# Sequential side-chain replacements in a nanobody against a DksA/TraR-type zinc finger protein

The target was the zinc finger DksA/TraR C4-type domain-containing protein from Patescibacteria group.

Target sequence: MNDYTKYKKALDTEFENLGKELSKLGIQNIEDPSSWDVKNPEMDIMGADENEVADRSEEIQIDSIILNELTVRYNNVVRALRKLKDGTYGMCEIDGKPIEEDRLQANPSARTCMEHVEQEQV

Starting nanobody, the first baseline, with both chains numbered sequentially: QVQLQESGGGLVQAGGSLRLSCVASGRTISDDVMVWFRQAPGKERKFVAAIAGTITLYAESVKGRFTISRDNAKNTVHLQMNSLKPEDTAVYYCHSLDTSTRKYYWGKGTQVTVSS

Predicted starting complex, target first:
């Protein structure tokens, strides 16, 4: 019998850490809680410096990369916690077979077995 | 005046290791999102790794080989680079995002050269 409850503490901790970091970088969409929007750094209260316009555009792009990656991880953790509660944790979403134990140990929020890892979706 | 100073670059043979450091002065970076970028000659600057709180992010090309870490007591971020490849050759830049003020800081970079 697989004892998946050993992953709950790690998932709860990751959920809290991801939520904290996401809140620093973005705003959770009220109508779609799985979506986060980058906070707009272009609210320029300082006098405009034309040399800084390109730099701000680059920084928004960087924030988006970080935010998007954190969002994917956050949603996977939320999904894994729901599966623990529902009793469906540890099963590959593609073929319904158990996910490898060493994969779950390395990534408790894994959605697929190693064979189907490239078919994971947000 | 906020400054980020990278160190630890150099010349290394393929398969070798280097440890980069980024020391901040003028502000405490413990709450910042810290990022490493790299720029190869004639190429655009590319994301390598980030640390936000205890969460680490990596570009696919470096996963399993590079490790980002933070030492808040020394106001420093590190990039441990193992199993280096010639395509890792670049200037590596430290980047700090202060999410409370929305200010961004860049270091001047440190050269990493991996010979085959």
């Amino acid at each position: 019998m697989n004892d998946y409850t050993k992953y709950k503490k790690a998932l709860d901790t990751e959920f809290e850490n991801l939520g904290k970091e996401l809140s620093k970088l973005g705003i959770q969409n009220i109508e779609d809680p799985s979506s986060w929007d980058v906070k707009n750094p272009e609210m320029d209260i300082m006098g405009a410096d034309e040399n800084e316009v390109a730099d701000r555009s680059e920084e928004i792009q960087i924030d988006s990369i970080i935010l998007n990656e954190l969002t994917v991880r956050y949603n996977n953790v939320v999904r894994a916690l729901r599966k623990l509660k529902d009793g469906t944790y540890g099963m590959c979403e593609i073929d319904g077979k158990p996910i490898e134990e060493d994969r779950l140990q390395a990534n408790p929020s894994a959605r697929t077995c190693m064979e189907h890892v490239e078919q994971e979706q947000v | 005046q906020v400054q980020l100073q990278e160190s630890g670059g150099g010349l290394v043979q393929a398969g070798g290791s280097l440890r980069l450091s980024c020391v901040a002065s003028g502000r405490t970076i413990s709450d910042d999102v810290m990022v490493w970028f790299r720029q190869a000659p004639g190429k655009e600057r590319k994301f390598v790794a980030a640390i936000a709180g205890t969460i680490t992010l990596y570009a696919e090309s470096v996963k399993g080989r590079f490790t980002i870490s933070r030492d808040n007591a020394k106001n420093t971020v590190h990039l441990q680079m193992n199993s280096l490849k010639p395509e890792d050759t670049a200037v590596y830049y430290c980047h700090s995002l202060d999410t409370s003020t929305r200010k961004y800081y860049w270091g001047k970079g440190t050269q990493v050269t991996v010979s085959s």

All structures and binding outcomes reported here were computed, and none were measured.

1. The first design carried a single replacement in CDR2, T to V at position 56. It was level with the baseline by the score, which therefore stayed unchanged. In the baseline, the backbone of T56 hydrogen-bonded to the target's R73, and the backbone of V56 did the same. The exchange removed a hydroxyl group but left this contact intact, which probably explains why the prediction hardly moved.

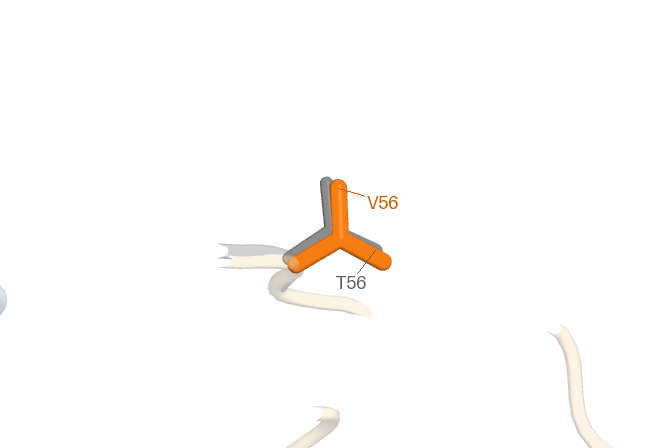
Close-up of T56V, with the old side chain in gray and the new one in orange; target residues would be blue, but none is close enough to be drawn. Throughout, dashed lines are the polar contacts of just the one model drawn; only those that persist from model to model count as bonds in the text.

2. The second design combined A to R at position 52, in CDR2, with H to N at position 95, in CDR3. By the score it was far inferior, and neither replacement was kept. A52 had rested against the target's E21, while H95 had only grazed I62. With both changes present, the model no longer placed the interface with confidence, so the new contacts cannot be read. Arginine carries a charge opposite to that of E21, but it is also far bulkier than alanine, which may have mattered more. The pair does not show which replacement did the harm.

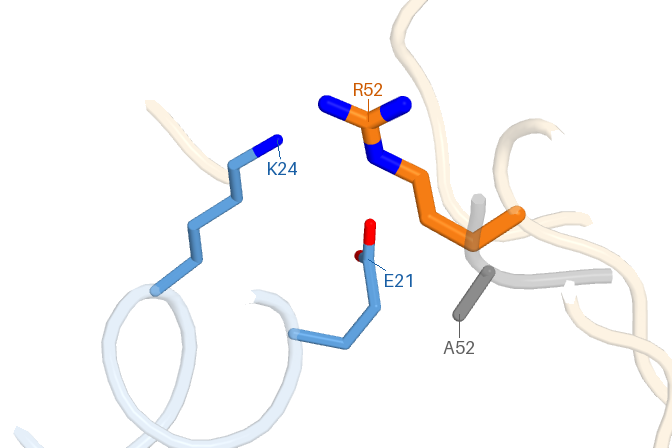
Close-up of A52R, with the target's E21 and K24.

3. The third design replaced I with F at position 55, near the tip of CDR2. It was superior to the baseline by the score, and F55 was carried forward. I55 had lain against the target's N17, L18, E21 and L70; F55 kept all four and added E14. Some contacts were lost elsewhere: F47 with I66, A52 with E21, and L57 with L70. The larger aromatic ring probably covered more of the target's helical surface, enough to outweigh those losses in the prediction.

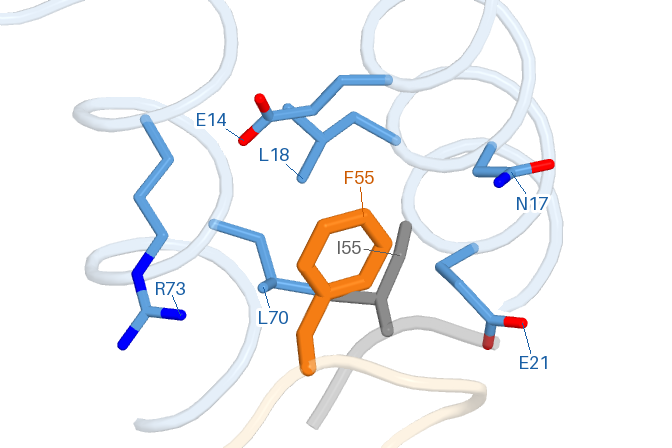
Close-up of I55F, with the target's E14, N17, L18, E21, L70 and R73.

4. The next design paired G to P at position 53, in CDR2, with R to K at position 102, in CDR3. It proved far inferior by the score, and the baseline kept G53 and R102. G53 had made only marginal contact with the target's E21. R102 had formed a salt bridge with D63 and a backbone hydrogen bond to R56. No trustworthy interface was predicted for the pair. Lysine preserves the positive charge, so the stiffness of proline beside F55 is a plausible cause, although the two replacements were not separated.

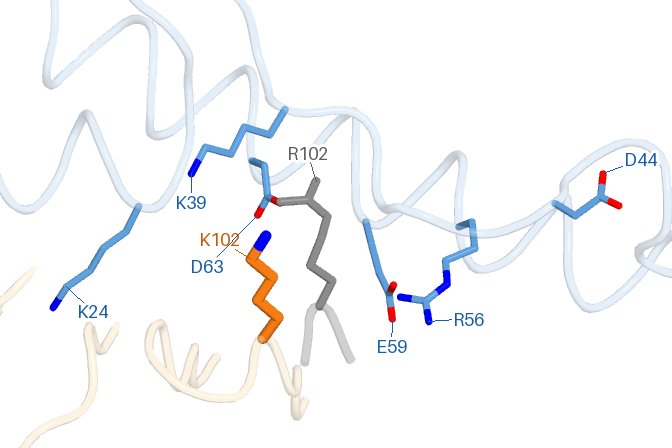
Close-up of R102K, with the target's K24, K39, D44, R56, E59 and D63.

5. Position 97, in CDR3, was changed from L to I in the fifth design. This was superior by the score, and I97 joined F55 in the baseline. The direct contacts were slight both before and after: L97 had brushed the target's L25, E59 and D63, whereas I97 brushed I62, D63 and I66. Nearby, V33 now lay against I66 and T99 against L25. The differently branched side chain may have let these neighbors settle closer to the target, though its own contacts do not account for the gain.

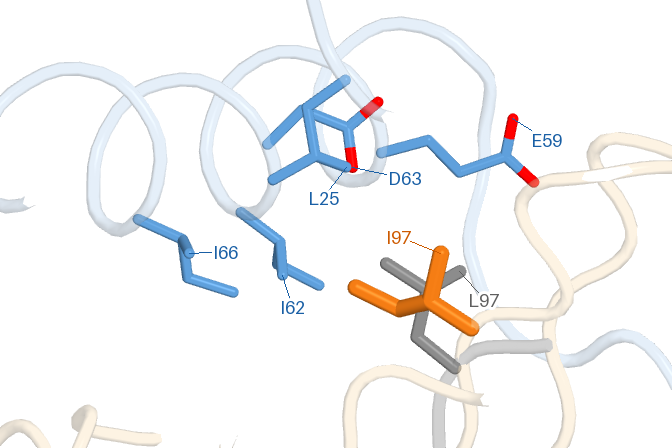
Close-up of L97I, with the target's L25, E59, I62, D63 and I66.

6. The sixth design replaced K with H at position 103, in CDR3. By the score there was nothing to choose between it and the baseline, which was retained. Neither K103 nor H103 held a steady contact with the target. A side chain that does not engage the target would be expected to have little influence on predicted binding, and the result agrees with that.

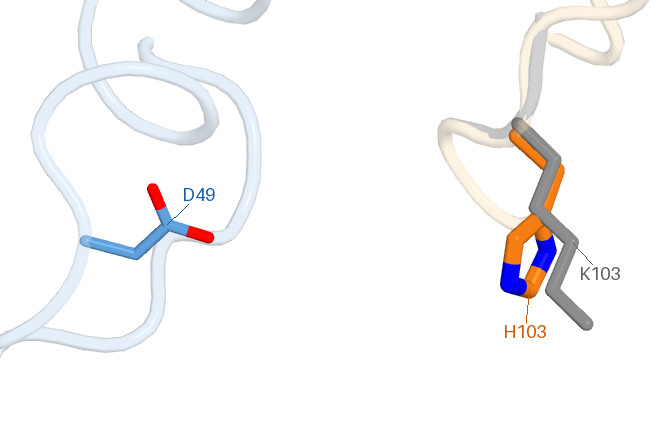
Close-up of K103H, with the target's D49.

7. Two replacements came together in the seventh design: A to Q at position 50, in CDR2, and Y to T at position 104, in CDR3. The design was far inferior by the score, so both original residues stayed. A50 had rested on the target's I66. Y104 had covered E59 and hydrogen-bonded to D63. The model gave no dependable placement once both were changed. Threonine is much smaller than tyrosine, and glutamine brings a polar group to a greasy contact; either could have contributed, and the pair cannot say which.

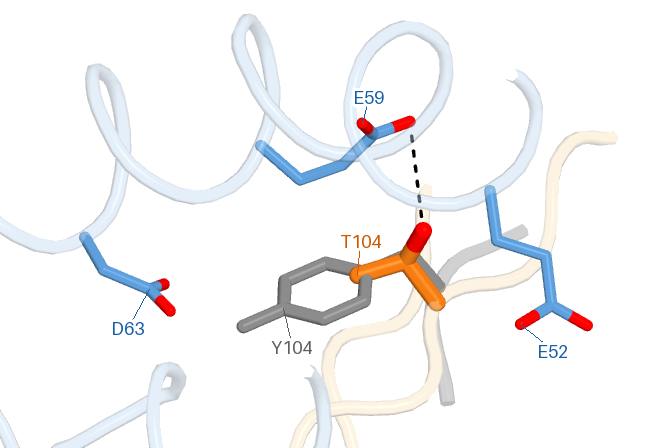
Close-up of Y104T, with the target's E52, E59 and D63.

8. The eighth design joined H to G at position 95 with Y to L at position 104, both in CDR3. It was inferior by the score, and the baseline stood. G95 lost the contact H95 had made with the target's I62. L104 touched E58, E59 and I62, but no longer hydrogen-bonded to D63 as Y104 had. I97 gained contact with I62 and R102 formed a salt bridge with E59, while T99 moved off L25. Leucine cannot form a side-chain hydrogen bond, so the loss at D63 is a likely factor, alongside the loss of H95.

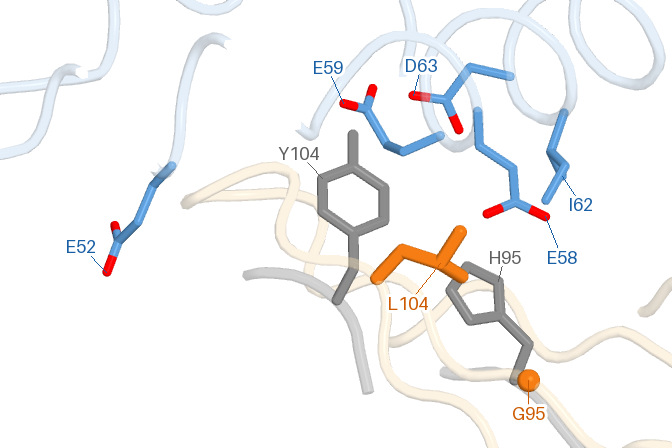
Close-up of Y104L and H95G, with the target's E52, E58, E59, I62 and D63.

9. In the ninth design, D became F at position 31, in CDR1, and Y became K at position 105, in CDR3. This combination was inferior by the score and was not adopted. Residue 31 only grazed the target's K24 before and after, and residue 105 had no steady contact in either form. Elsewhere, A50 lost its contact with I66. Removing a negative charge near a lysine may have cost something, but the contacts leave the result largely unexplained.

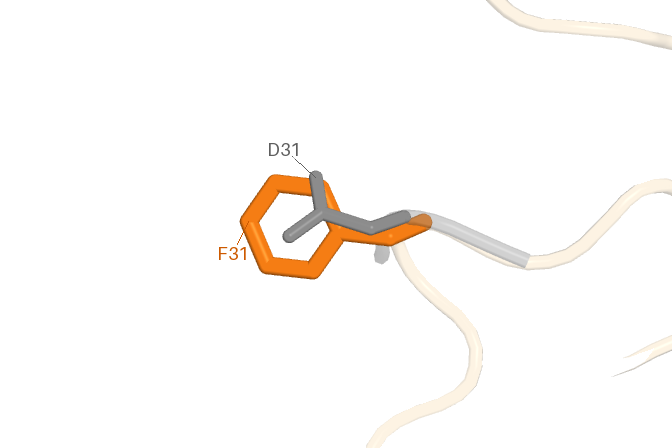
Close-up of D31F, with no target residue close enough to be drawn.

10. The tenth design returned to position 55, replacing F with S. It was far inferior by the score, and F55 remained. F55 had spanned the target's E14, N17, L18, E21 and L70; with S55, the model found no reliable interface. Serine is small and polar, so it probably could not replace the broad contact made by the aromatic ring.

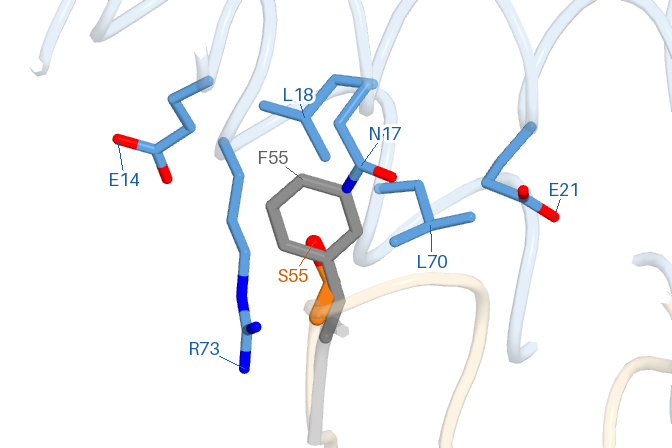
Close-up of F55S, with the target's E14, N17, L18, E21, L70 and R73.

11. The same position was then changed from F to W. Again the design was far inferior by the score, and the baseline did not change. The F55 contacts at stake were those with the target's E14, N17, L18, E21 and L70, and no credible placement was predicted for W55. Tryptophan is also aromatic, so aromaticity alone was not sufficient; its greater bulk may have been too much for this site.

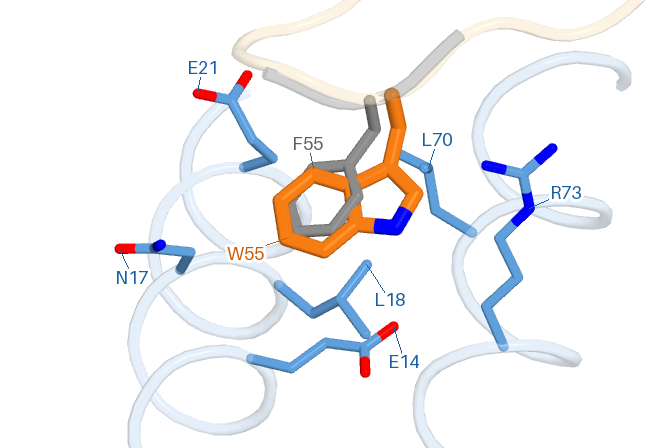
Close-up of F55W, with the target's E14, N17, L18, E21, L70 and R73.

12. The twelfth design replaced L with Y at position 57, late in CDR2. By the score it was far inferior, and L57 was kept. L57 had rested against the target's I66 and E69, whereas the model could not settle on an interface containing Y57. Tyrosine is larger and more polar than leucine, and either property could have disturbed this contact.

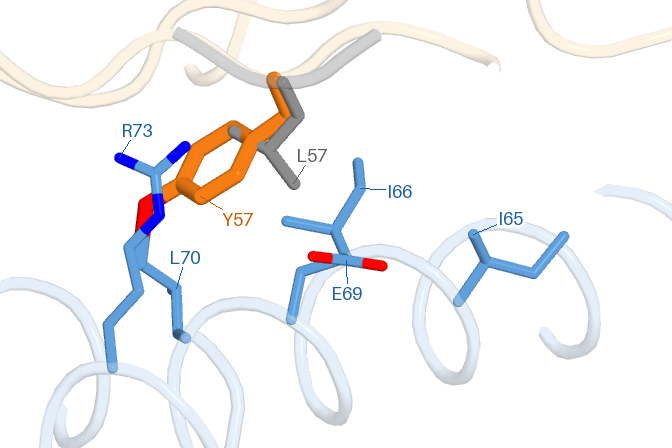
Close-up of L57Y, with the target's I65, I66, E69, L70 and R73.

13. A was replaced with I at position 50, in CDR2, for the thirteenth design. The outcome was far inferior by the score, and A50 stayed. I50 kept the contact with the target's I66 and added I62, which F47 also reached. In exchange, F55 lost E14, H95 lost I62, and Y104 lost its hydrogen bond to D63. The bulkier side chain probably gained local contact at the expense of its neighbors.

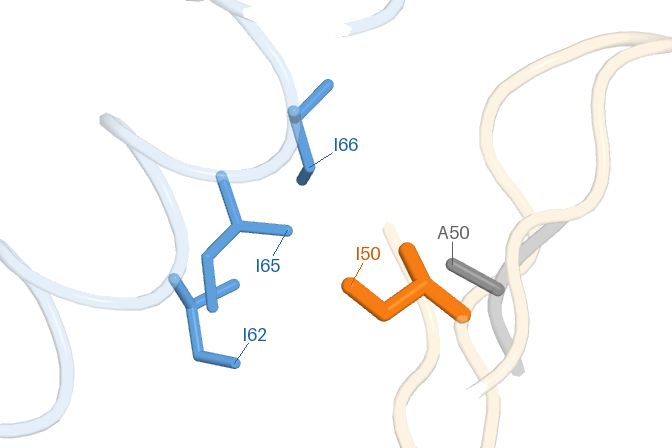
Close-up of A50I, with the target's I62, I65 and I66.

14. The fourteenth design combined R to N at position 102 with Y to H at position 104, both in CDR3. It was superior by the score, and both replacements entered the baseline beside F55 and I97. R102 had lain against the target's D44; N102 only grazed R56, E59 and D63. H104 kept the contact with E59 and the hydrogen bond to D63 that Y104 had made, and added I62. A50 lost its contact with I66. Histidine's ability to serve both polar and greasy neighbors may have helped, but the gain belongs to the pair.

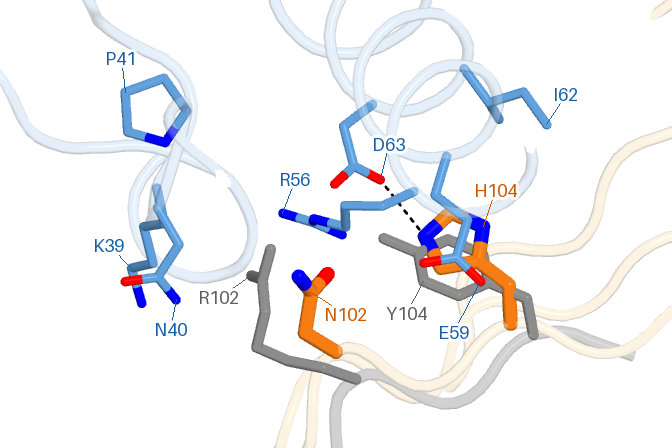
Close-up of R102N and Y104H, with the target's K39, N40, P41, R56, E59, I62 and D63.

15. The fifteenth design changed T to M at position 99, in CDR3. It was far inferior by the score, and T99 was retained. Both T99 and M99 rested on the target's K24 and L25, so the listed contacts do not explain the drop. Methionine's longer side chain may have fitted poorly, but this remains a guess.

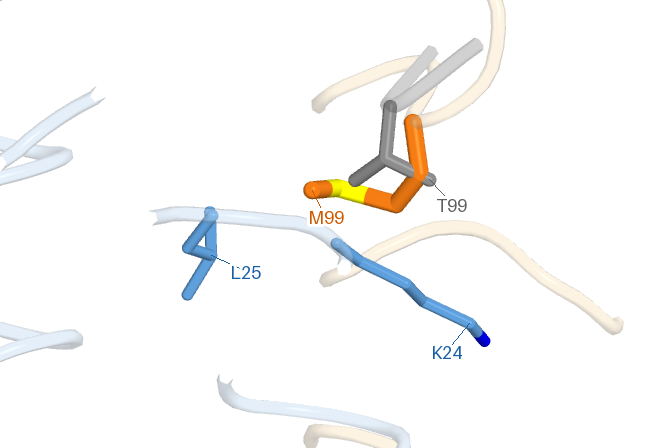
Close-up of T99M, with the target's K24 and L25.

16. V gave way to T at position 33, in CDR1, in the sixteenth design. It matched the baseline by the score, which was left as it was. V33 and T33 both lay against the target's I66. The two side chains are similar in size, which probably allowed the contact to survive the added polarity.

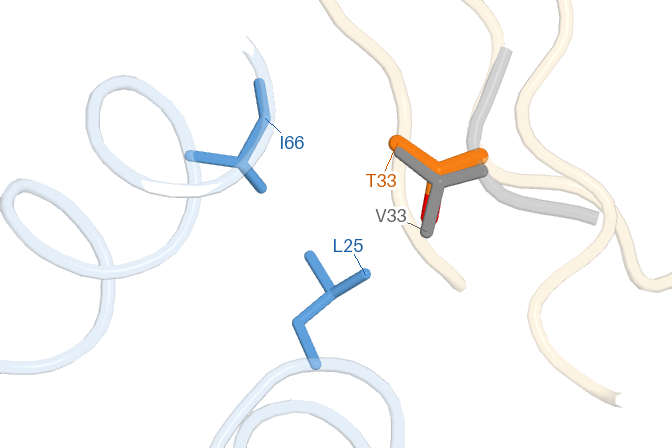
Close-up of V33T, with the target's L25 and I66.

17. The seventeenth design placed R instead of H at position 104. By the score it was equivalent to the baseline, and H104 was kept. H104 had touched the target's E59 and I62 and hydrogen-bonded to D63. R104 kept E59 and formed a salt bridge with D63, but lost I62 and came close to the like-charged R56. A50 regained I66 while V33 lost it. The favorable and unfavorable charge pairings may roughly have cancelled.

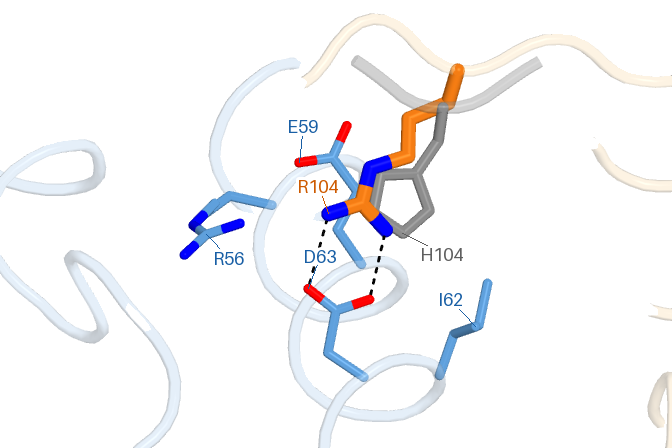
Close-up of H104R, with the target's R56, E59, I62 and D63.

18. Position 55 was revisited with F to Y. The design was on a par with the baseline by the score, so F55 stayed. Y55 preserved every contact of F55, with the target's E14, N17, L18, E21 and L70, and added a hydrogen bond to E14. The extra bond brought no predicted gain, perhaps because the shared ring already supplied most of the benefit.

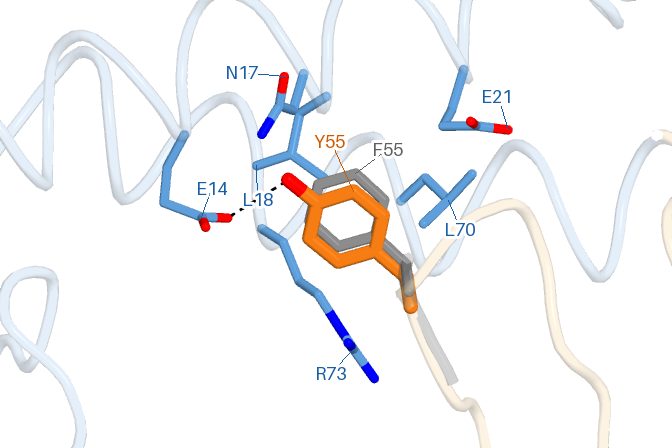
Close-up of F55Y, with the target's E14, N17, L18, E21, L70 and R73.

19. The nineteenth design combined F to I at position 55 with H to Y at position 104, restoring the starting residue at each. It was far inferior by the score, and neither was adopted. I55 lost the target's E14, and Y104 lost I62 while keeping E59 and the hydrogen bond to D63. V33 also moved off I66. New contacts appeared between A52 and E21, and H95 and W106 each hydrogen-bonded to E59. The smaller side chain at position 55 probably contributed, but the shares of the two replacements remain unknown.

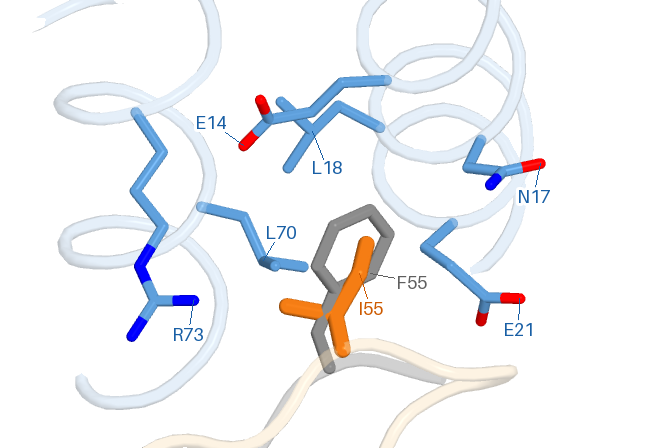
Close-up of F55I, with the target's E14, N17, L18, E21, L70 and R73.

The overall best design was thus the baseline set by the fourteenth, with F55, I97, N102 and H104. It was far superior to the starting nanobody by the score.

Final design: QVQLQESGGGLVQAGGSLRLSCVASGRTISDDVMVWFRQAPGKERKFVAAIAGTFTLYAESVKGRFTISRDNAKNTVHLQMNSLKPEDTAVYYCHSIDTSTNKHYWGKGTQVTVSS

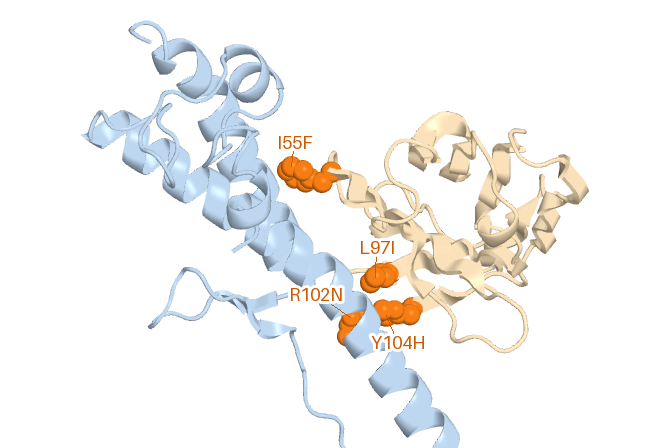
The whole final complex, with the target in pale blue, the binder in pale orange, and the side chains that differ from the start as orange spheres.

What the predictions favor for this target is a well-fitted, mostly greasy binder surface with a few polar contacts at its edge. Position 55 carries much of the interface. It favors a phenylalanine-sized aromatic ring against the target's E14, N17, L18, E21 and L70; tyrosine served equally well, while serine and tryptophan were far inferior. Position 57 favors leucine over tyrosine against I66 and E69. Position 50 favors small alanine: isoleucine failed alone, and glutamine failed in a pair.

Position 104 favors a side chain that can engage both E59 and D63. Histidine and arginine scored alike there, whereas leucine and threonine appeared only in poorer pairs. Position 99 favors threonine over methionine, for reasons the contacts do not reveal, and position 97 favors isoleucine over leucine. Position 33 accepts valine or threonine against I66. Position 56 tolerates valine because its contact with R73 comes from the backbone, and position 103 appears free to vary.

The predictions advise against added bulk at positions 50 and 57, and against either shrinking or overfilling position 55. Proline at position 53 and arginine at position 52 also deserve caution, although each was tried only alongside another replacement.